Q: Which surface of the bacterial TfoX N-terminal domain-containing protein does this 71-residue minibinder cover?

Target: MIINREKNEILYNSLISKLPEIERKGKANPYTSLNGHMFSFLDKEGKLGIRMSEDDKAAFENKYNSPPFIQYNAVMRGYVTVPQELLENTSELLPYIKKSIVFIKSLKPKPTSKKK

Starting binder: NSKEDIIAQAIRAMAKELEEIEDQEDLDLIMMIFEELFEDYKEDEEFRKELSDEELDEMYEEFRKVYEALR

A model of the two together, with the target as the first chain:
């Protein structure tokens, strides 16, 4: 399978565009955050990570046999790696990112950076 | 590799990347990745045995100072 980061960014932007009140951030590094918590991130290799509760992560990893989401050679424990086939299927992926948002909203808000 | 070695290498790589980033939201992303990795390791029993609370605070503050100088 060939991973095309440019294509995956287009797919990611399309996915995020379907989420009311969510801003896609970053210039070179596409991501989303809410209340100071990042919850999705498209890395430089074109792999999409989504932050989930421990229970949802376990279920996701079991269903898709997804590998750990790794940044800077370290596992980001709260994240799943979205399989390429799922990234290309927005209707199937959308419920998972919505679950991620519900999880993020359950966390104590962090002090946000100054934003306009 | 010890868990301390893994996170130390990650922190150095992130700090170096911060120096090369110009966009504010891209800088904020690196800080968020750092905070999430740091929280993961802060809760790790093996890692906690190697470092005191004061040493952990120092690691965090050193990275935060780099970020604040660039934001």
């Amino acid at each position: 399978m060939i991973i095309n980061r440019e294509k995956n960014e287009i797919l990611y932007n399309s996915l995020i565009s379907k989420l009311p009140e969510i801003e896609r951030k970053g210039k070179a590094n596409p991501y989303t955050s809410l209340n100071g918590h990042m919850f999705s991130f498209l890395d430089k290799e074109g792999k999409l990570g989504i932050r989930m509760s421990e229970d949802d992560k376990a279920a996701f990893e079991n269903k898709y046999n997804s590998p750990p989401f790794i940044q800077y050679n370290a596992v980001m424990r709260g994240y799943v790696t979205v399989p390429q086939e799922l990234l290309e299927n927005t209707s199937e992926l959308l419920p998972y990112i919505k679950k991620s948002i519900v999880f993020i909203k359950s966390l104590k808000p962090k002090p946000t950076s100054k934003k306009k | 590799n010890s868990k301390e070695d893994i996170i130390a290498q990650a922190i150095r790589a992130m700090a170096k990347e911060l120096e090369e980033i110009e966009d504010q939201e891209d800088l904020d992303l690196i800080m968020m990745i750092f905070e999430e990795l740091f929280e993961d390791y802060k809760e790790d029993e093996e890692f906690r045995k190697e470092l005191s609370d004061e040493e952990l605070d120092e690691m965090y503050e050193e990275f935060r100072k780099v970020y604040e100088a660039l934001r």

A: It covers a strand surface bearing target Y31, M38, F41 and Y79, plus loops that include target K25 to N29 and Q71 to R77. Binder helix 2 runs across this surface, while helix 1 meets target Y72 and A74. All structures and binding effects here are computed, not measured. Each trial mutates the best design so far, called the parent.

Q: What does E25V+L29Y+M32Y+D40Y do in helix 2?

A: It is predicted to impair binding. Binder V25 loses the salt bridge to target K115 and the hydrogen bond to target G26, while binder Y40 loses hydrogen bonding to target R77. Binder Y29 reaches the backbone of target L42, but the gains apparently fail to offset the losses. No single mutation can be blamed.

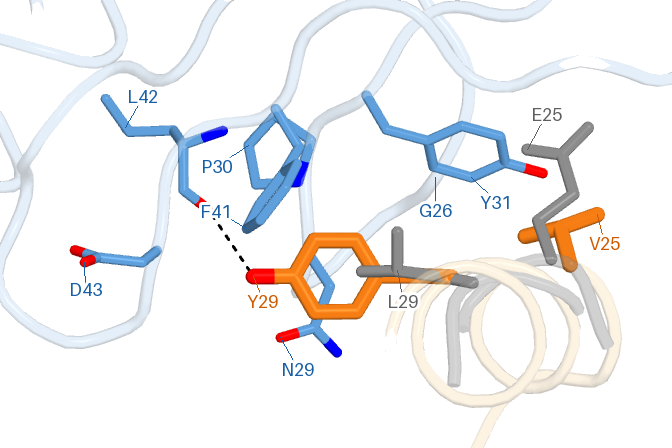
L29Y and E25V, with old side chains gray, new ones orange, and target residues including G26, Y31, F41 and L42 blue. In every panel, a dashed line is a polar contact in that particular model; a bond that most other predictions lack is treated as absent in the text.

Q: What about A10M+E36A+D40N+A69S?

A: The set is predicted to be tolerated, and the parent stays. Binder A36 gives up packing and hydrogen bonding with target Y79, and binder position 40 shifts its hydrogen bonding from target R77 to the V75 backbone. Binder L37 gains contact with target Y72, which may compensate.

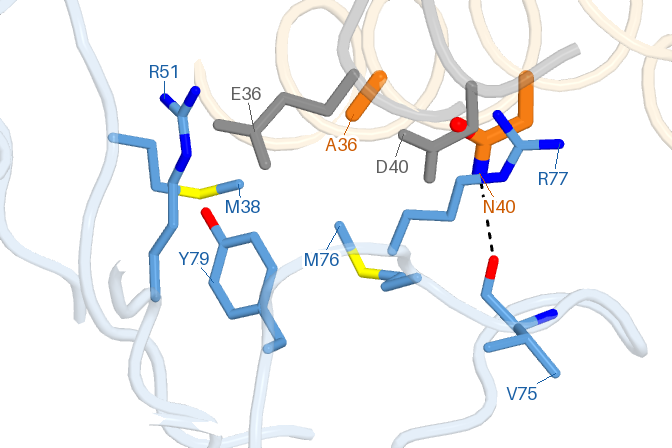
D40N and E36A near target V75, M76, R77 and Y79.

Q: How does L29H fare?

A: It is predicted to improve binding and becomes the parent. Like leucine, this helix 2 histidine rests against target N29, Y31, M38 and F41. Its flat, polar ring may suit a site that mixes aromatic rings with an amide, though the unchanged contacts leave the gain unexplained.

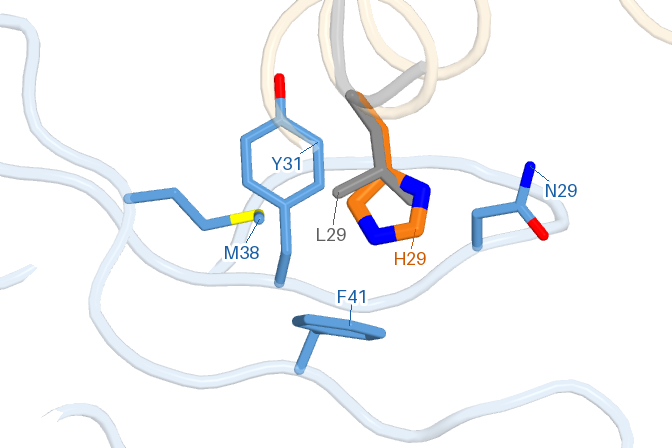
L29H among target N29, Y31, M38 and F41.

Q: And D26V, early in helix 2?

A: The predicted effect is strongly negative. The aspartate hydrogen-bonds to the backbone of target K27, A28 and N29, which a valine side chain cannot do. The binder adopts a different pose, with the valine against target Y31 and F41, suggesting that the aspartate holds the helix in register.

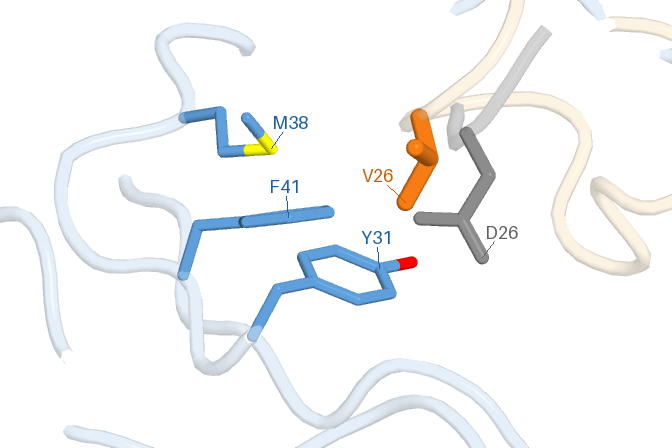
D26V near target Y31, M38 and F41, with the old binder laid onto the new pose.

Q: What happens with A10Y+E25M+D26L+E68H?

A: This variant ranks far lower. It cannot be placed reliably on the target, so its contacts are unknown. Losing the hydrogen bonds of binder D26 is a plausible cause, given D26V, but the other mutations may contribute.

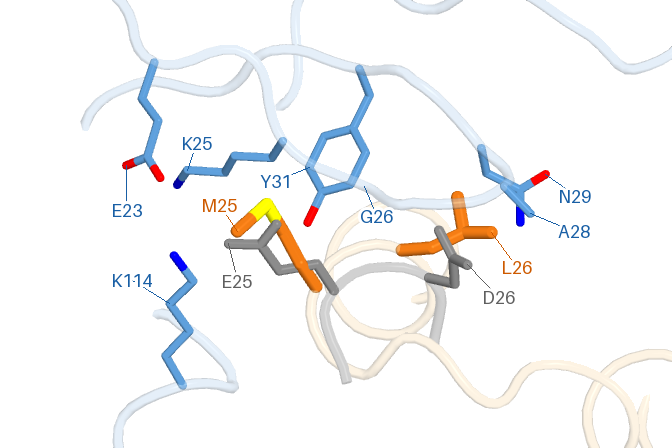
D26L and E25M near target G26, A28, N29 and Y31, with the variant laid onto the earlier design's pose.

Q: And M14D+D28P+E36F+E68D?

A: The combination is predicted to be severely damaging, and no dependable binding arrangement emerges. In the parent, binder M14 lies against target Y72, and binder E36 hydrogen-bonds to target Y79. A charge replacing the methionine could spoil packing, and proline could distort helix 2, but these effects are not separated.

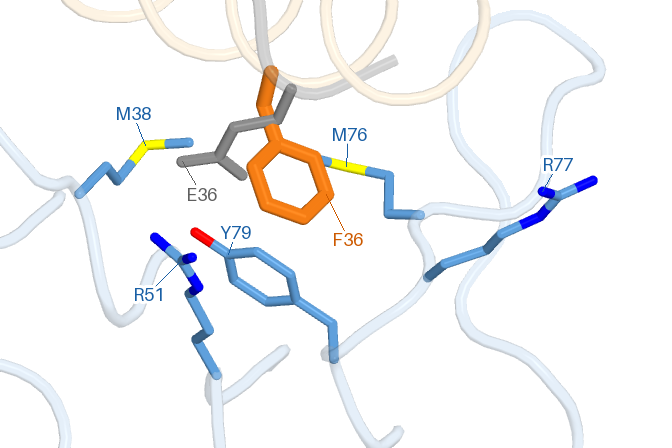
E36F near target M38, R51, M76, R77 and Y79.

Q: What does R64E do in helix 4?

A: Its predicted effect is neutral, so the parent stays. The arginine has no lasting target contact and the glutamate only grazes target K114, which may be why reversing the charge matters little.

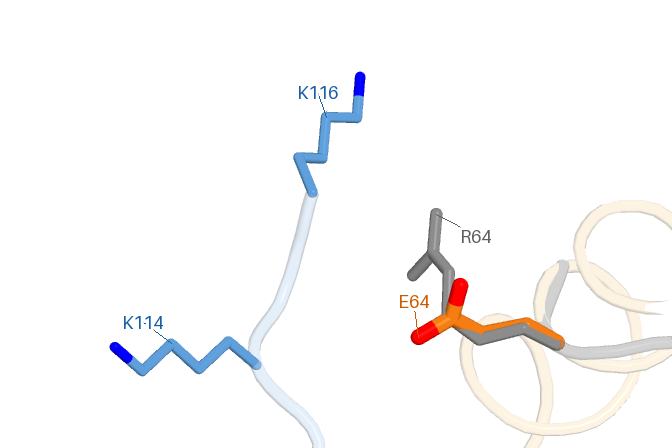
R64E near target K114 and K116.

Q: How about E17D in helix 1?

A: It ranks level with the parent and is not kept. The shorter acid retains the salt bridge to target K44 and the hydrogen bond to target Y72, and also leans on that ring. Either length seems able to reach these partners.

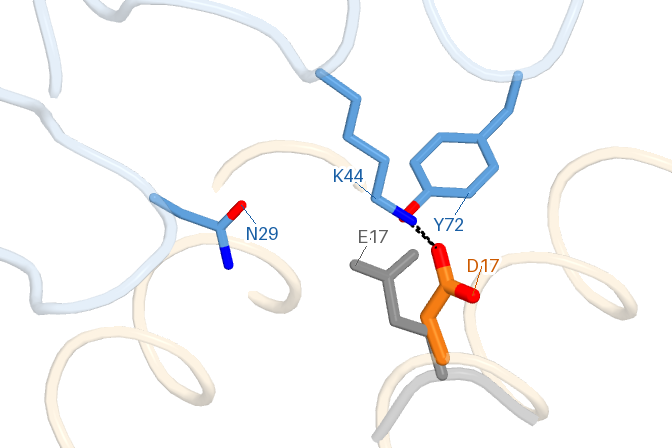
E17D with target N29, K44 and Y72.

Q: What comes of E25D+E43Q+L51I+R64E?

A: This design is predicted to bind more tightly and becomes the parent. Binder D25 keeps the hydrogen bonds to target G26 and Y31, adds packing against G26, and no longer holds a negative charge close to target E23. The other mutated positions make no stable target contact. Reduced repulsion is a reasonable inference, but E25D is not tested alone.

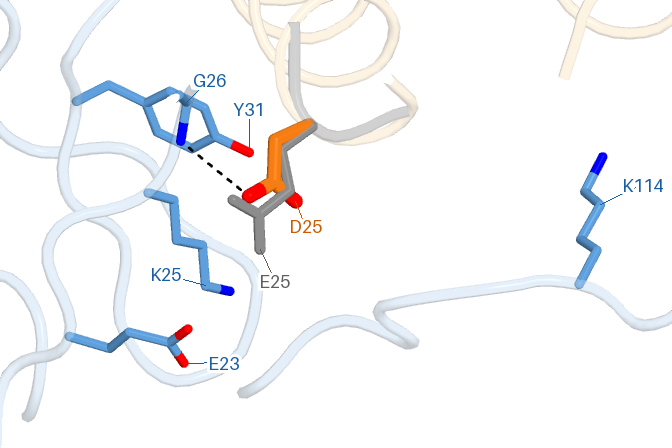
E25D near target E23, K25, G26 and Y31.

Q: What does A10M do by itself?

A: Its predicted effect is negative. The alanine only brushes target Y72; methionine brushes target A74 too, while binder I6 and A13 lose their packing on those residues. The extra bulk may nudge helix 1 away. The earlier set containing A10M ranks level with its parent, so the cost appears to depend on context.

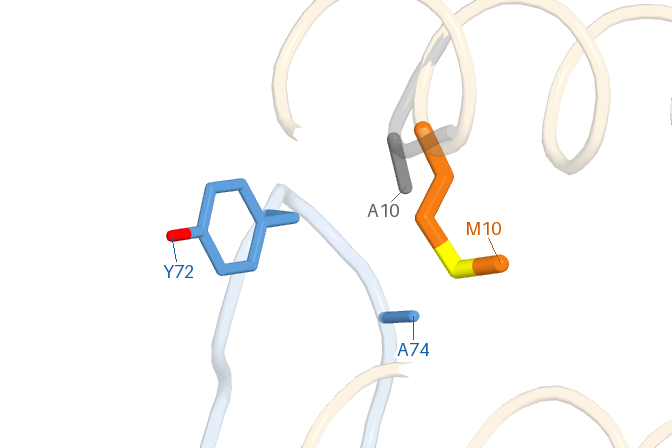
A10M beside target Y72 and A74.

Q: And E61N in helix 4?

A: It is predicted to be tolerated, leaving the parent in place. Neither side chain engages the target steadily. Elsewhere, binder M32 gains contact with target S33, and binder R71 meets the like-charged target K115, with no evident net benefit.

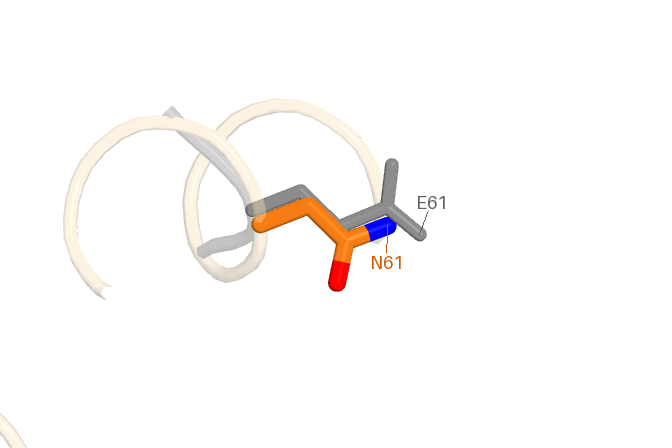
E61N, with no target residue close enough to be drawn.

Q: How does I6F fare in helix 1?

A: The variant is predicted to bind more weakly. Isoleucine sits against target A74, while phenylalanine touches both A74 and target N73. The contacts do not explain the decline, though a rigid ring may fit this loop less comfortably.

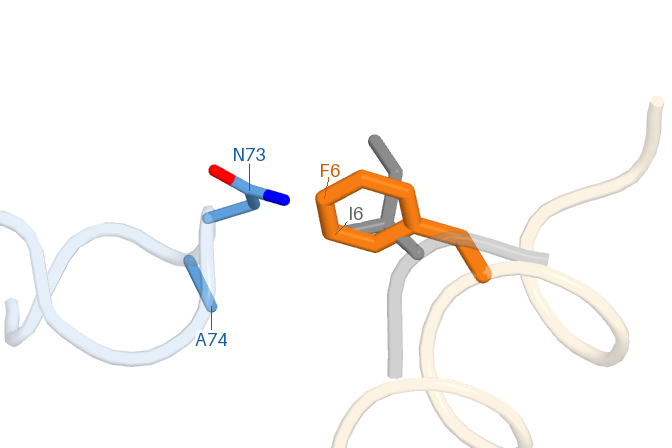
I6F beside target N73 and A74.

Q: What about E4K+E17D+E36I+E45P?

A: It ranks about the same and is not carried forward. Binder I36 still rests on target M76 and Y79 without the hydrogen bond to Y79, suggesting that this bond is dispensable. Binder D17 keeps its polar partners, and binder positions 4 and 45 stay off the interface.

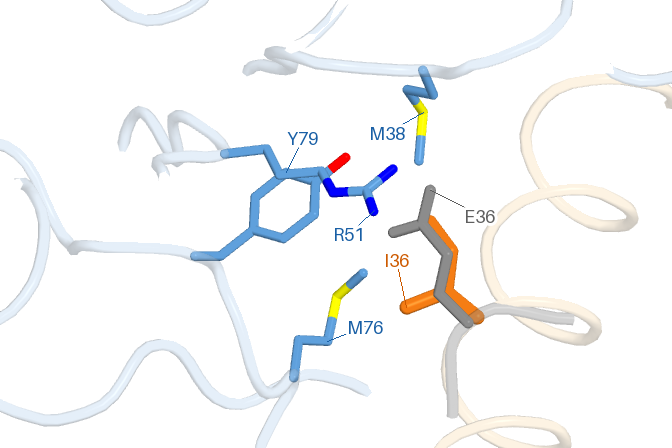
E36I near target M38, R51, M76 and Y79.

Q: And D28R in helix 2?

A: Predicted binding is essentially unchanged, and the parent stays. Both side chains merely skim target Y31, so charge here seems to matter little. Binder D25 loses its packing on that ring without apparent cost.

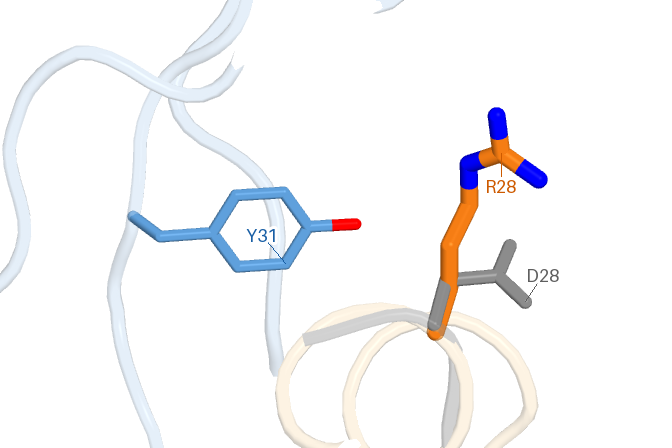
D28R beside target Y31.

Q: What does I6R+D23E+D26S+M32T do?

A: It is predicted to impair binding greatly. Binder S26 still hydrogen-bonds to the backbone of target A28 and N29, but lacks the aspartate's packing and its bond to target K27. Binder D25 loses its hold on target G26, and binder R6 leaves target A74. New hydrogen bonds from binder E23 to the target K27 and A28 backbone apparently cannot compensate, though each mutation's share is unknown.

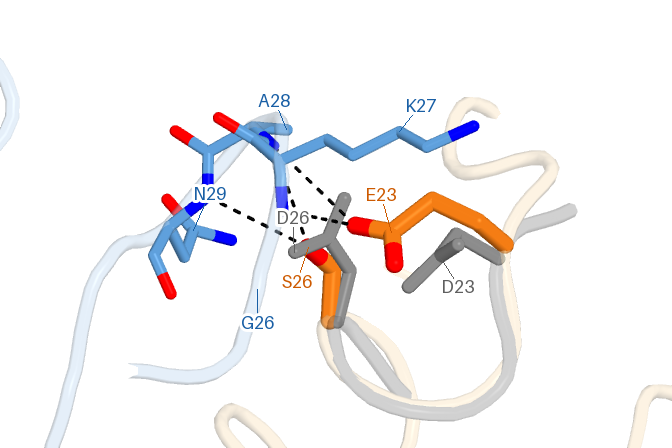
D26S and D23E with target G26, K27, A28 and N29.

Q: How about M14R+E17D+D26I+D28Y?

A: It ranks far below the parent, with no trustworthy placement on the target. Isoleucine cannot supply the side-chain hydrogen bonds of binder D26, and arginine puts a charge where binder M14 meets target Y72. Either could matter; E17D, tolerated alone, is a less likely cause.

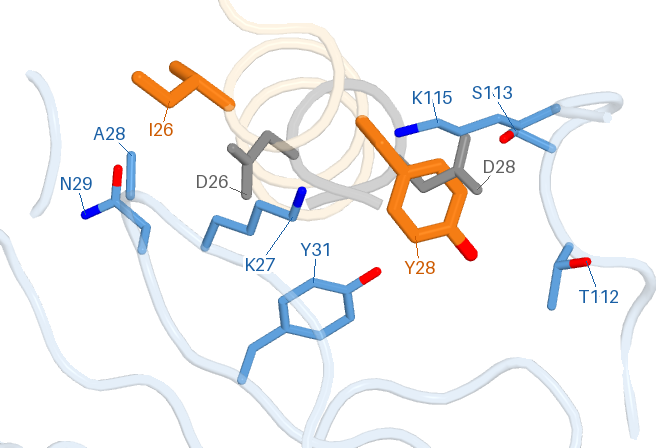
D26I and D28Y near target K27, A28, N29 and Y31.

Q: And E17D+I30N+L37M+R71W?

A: The set is predicted to be damaging. Binder M37 trades target M76 for Q71, binder W71 loses the arginine's hydrogen bonds with target K114 and K116, and binder D17 here lacks the salt bridge to target K44. Binder position 30 has only glancing contact before and after. Several losses may add up.

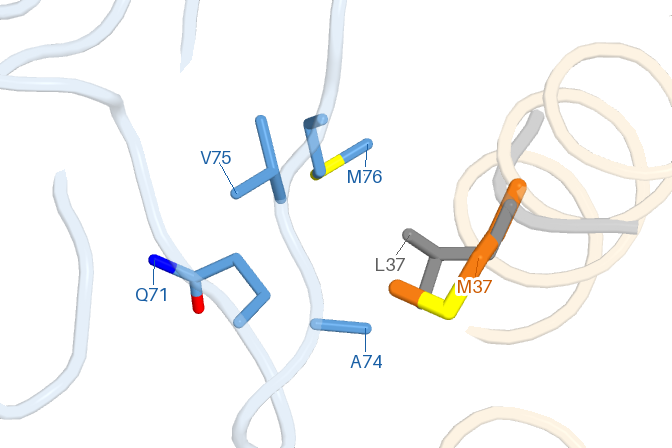
L37M near target Q71, A74, V75 and M76.

Q: Which design ranks highest overall?

A: The one carrying E25D+L29H+E43Q+L51I+R64E. It ranks far higher than the start, and its interface is predicted with confidence.

Final binder: NSKEDIIAQAIRAMAKELEEIEDQDDLDHIMMIFEELFEDYKQDEEFRKEISDEELDEMYEEFEKVYEALR

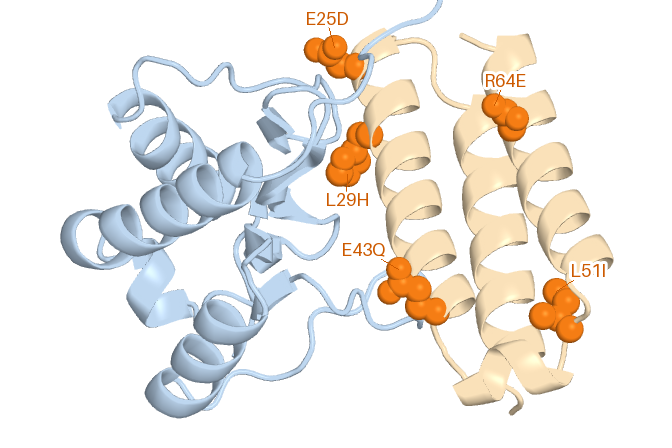
The whole final complex, with the target pale blue, the binder pale orange, and side chains that differ from the start as orange spheres.

Q: What does this target want from a binder?

A: The predictions favor aspartate at binder position 26, bonded to the backbone of target K27 to N29. Every variant replacing it ranks far lower, although only valine is tested alone. They also favor histidine over leucine at binder 29, against target Y31 and F41, and possibly a short acid at binder 25 that stays clear of target E23.

In the modelled interface, nonpolar binder I6, A13, M14, I33 and L37 cover target F41, Y72, A74 and M76, while binder D40 and D44 engage target R77 and binder R71 holds the target's tail. Most of these are not probed individually. Either acid serves at binder 17, and binder 28, 36, 61 and 64 show some latitude.

The predictions argue against extra bulk at binder 6 and 10 and, less certainly because the mutations come in groups, against charge at binder 14 or proline in helix 2. Overall, they favor compact nonpolar side chains along the loop bearing target Y72 and well-placed aspartates along the loop bearing target K27.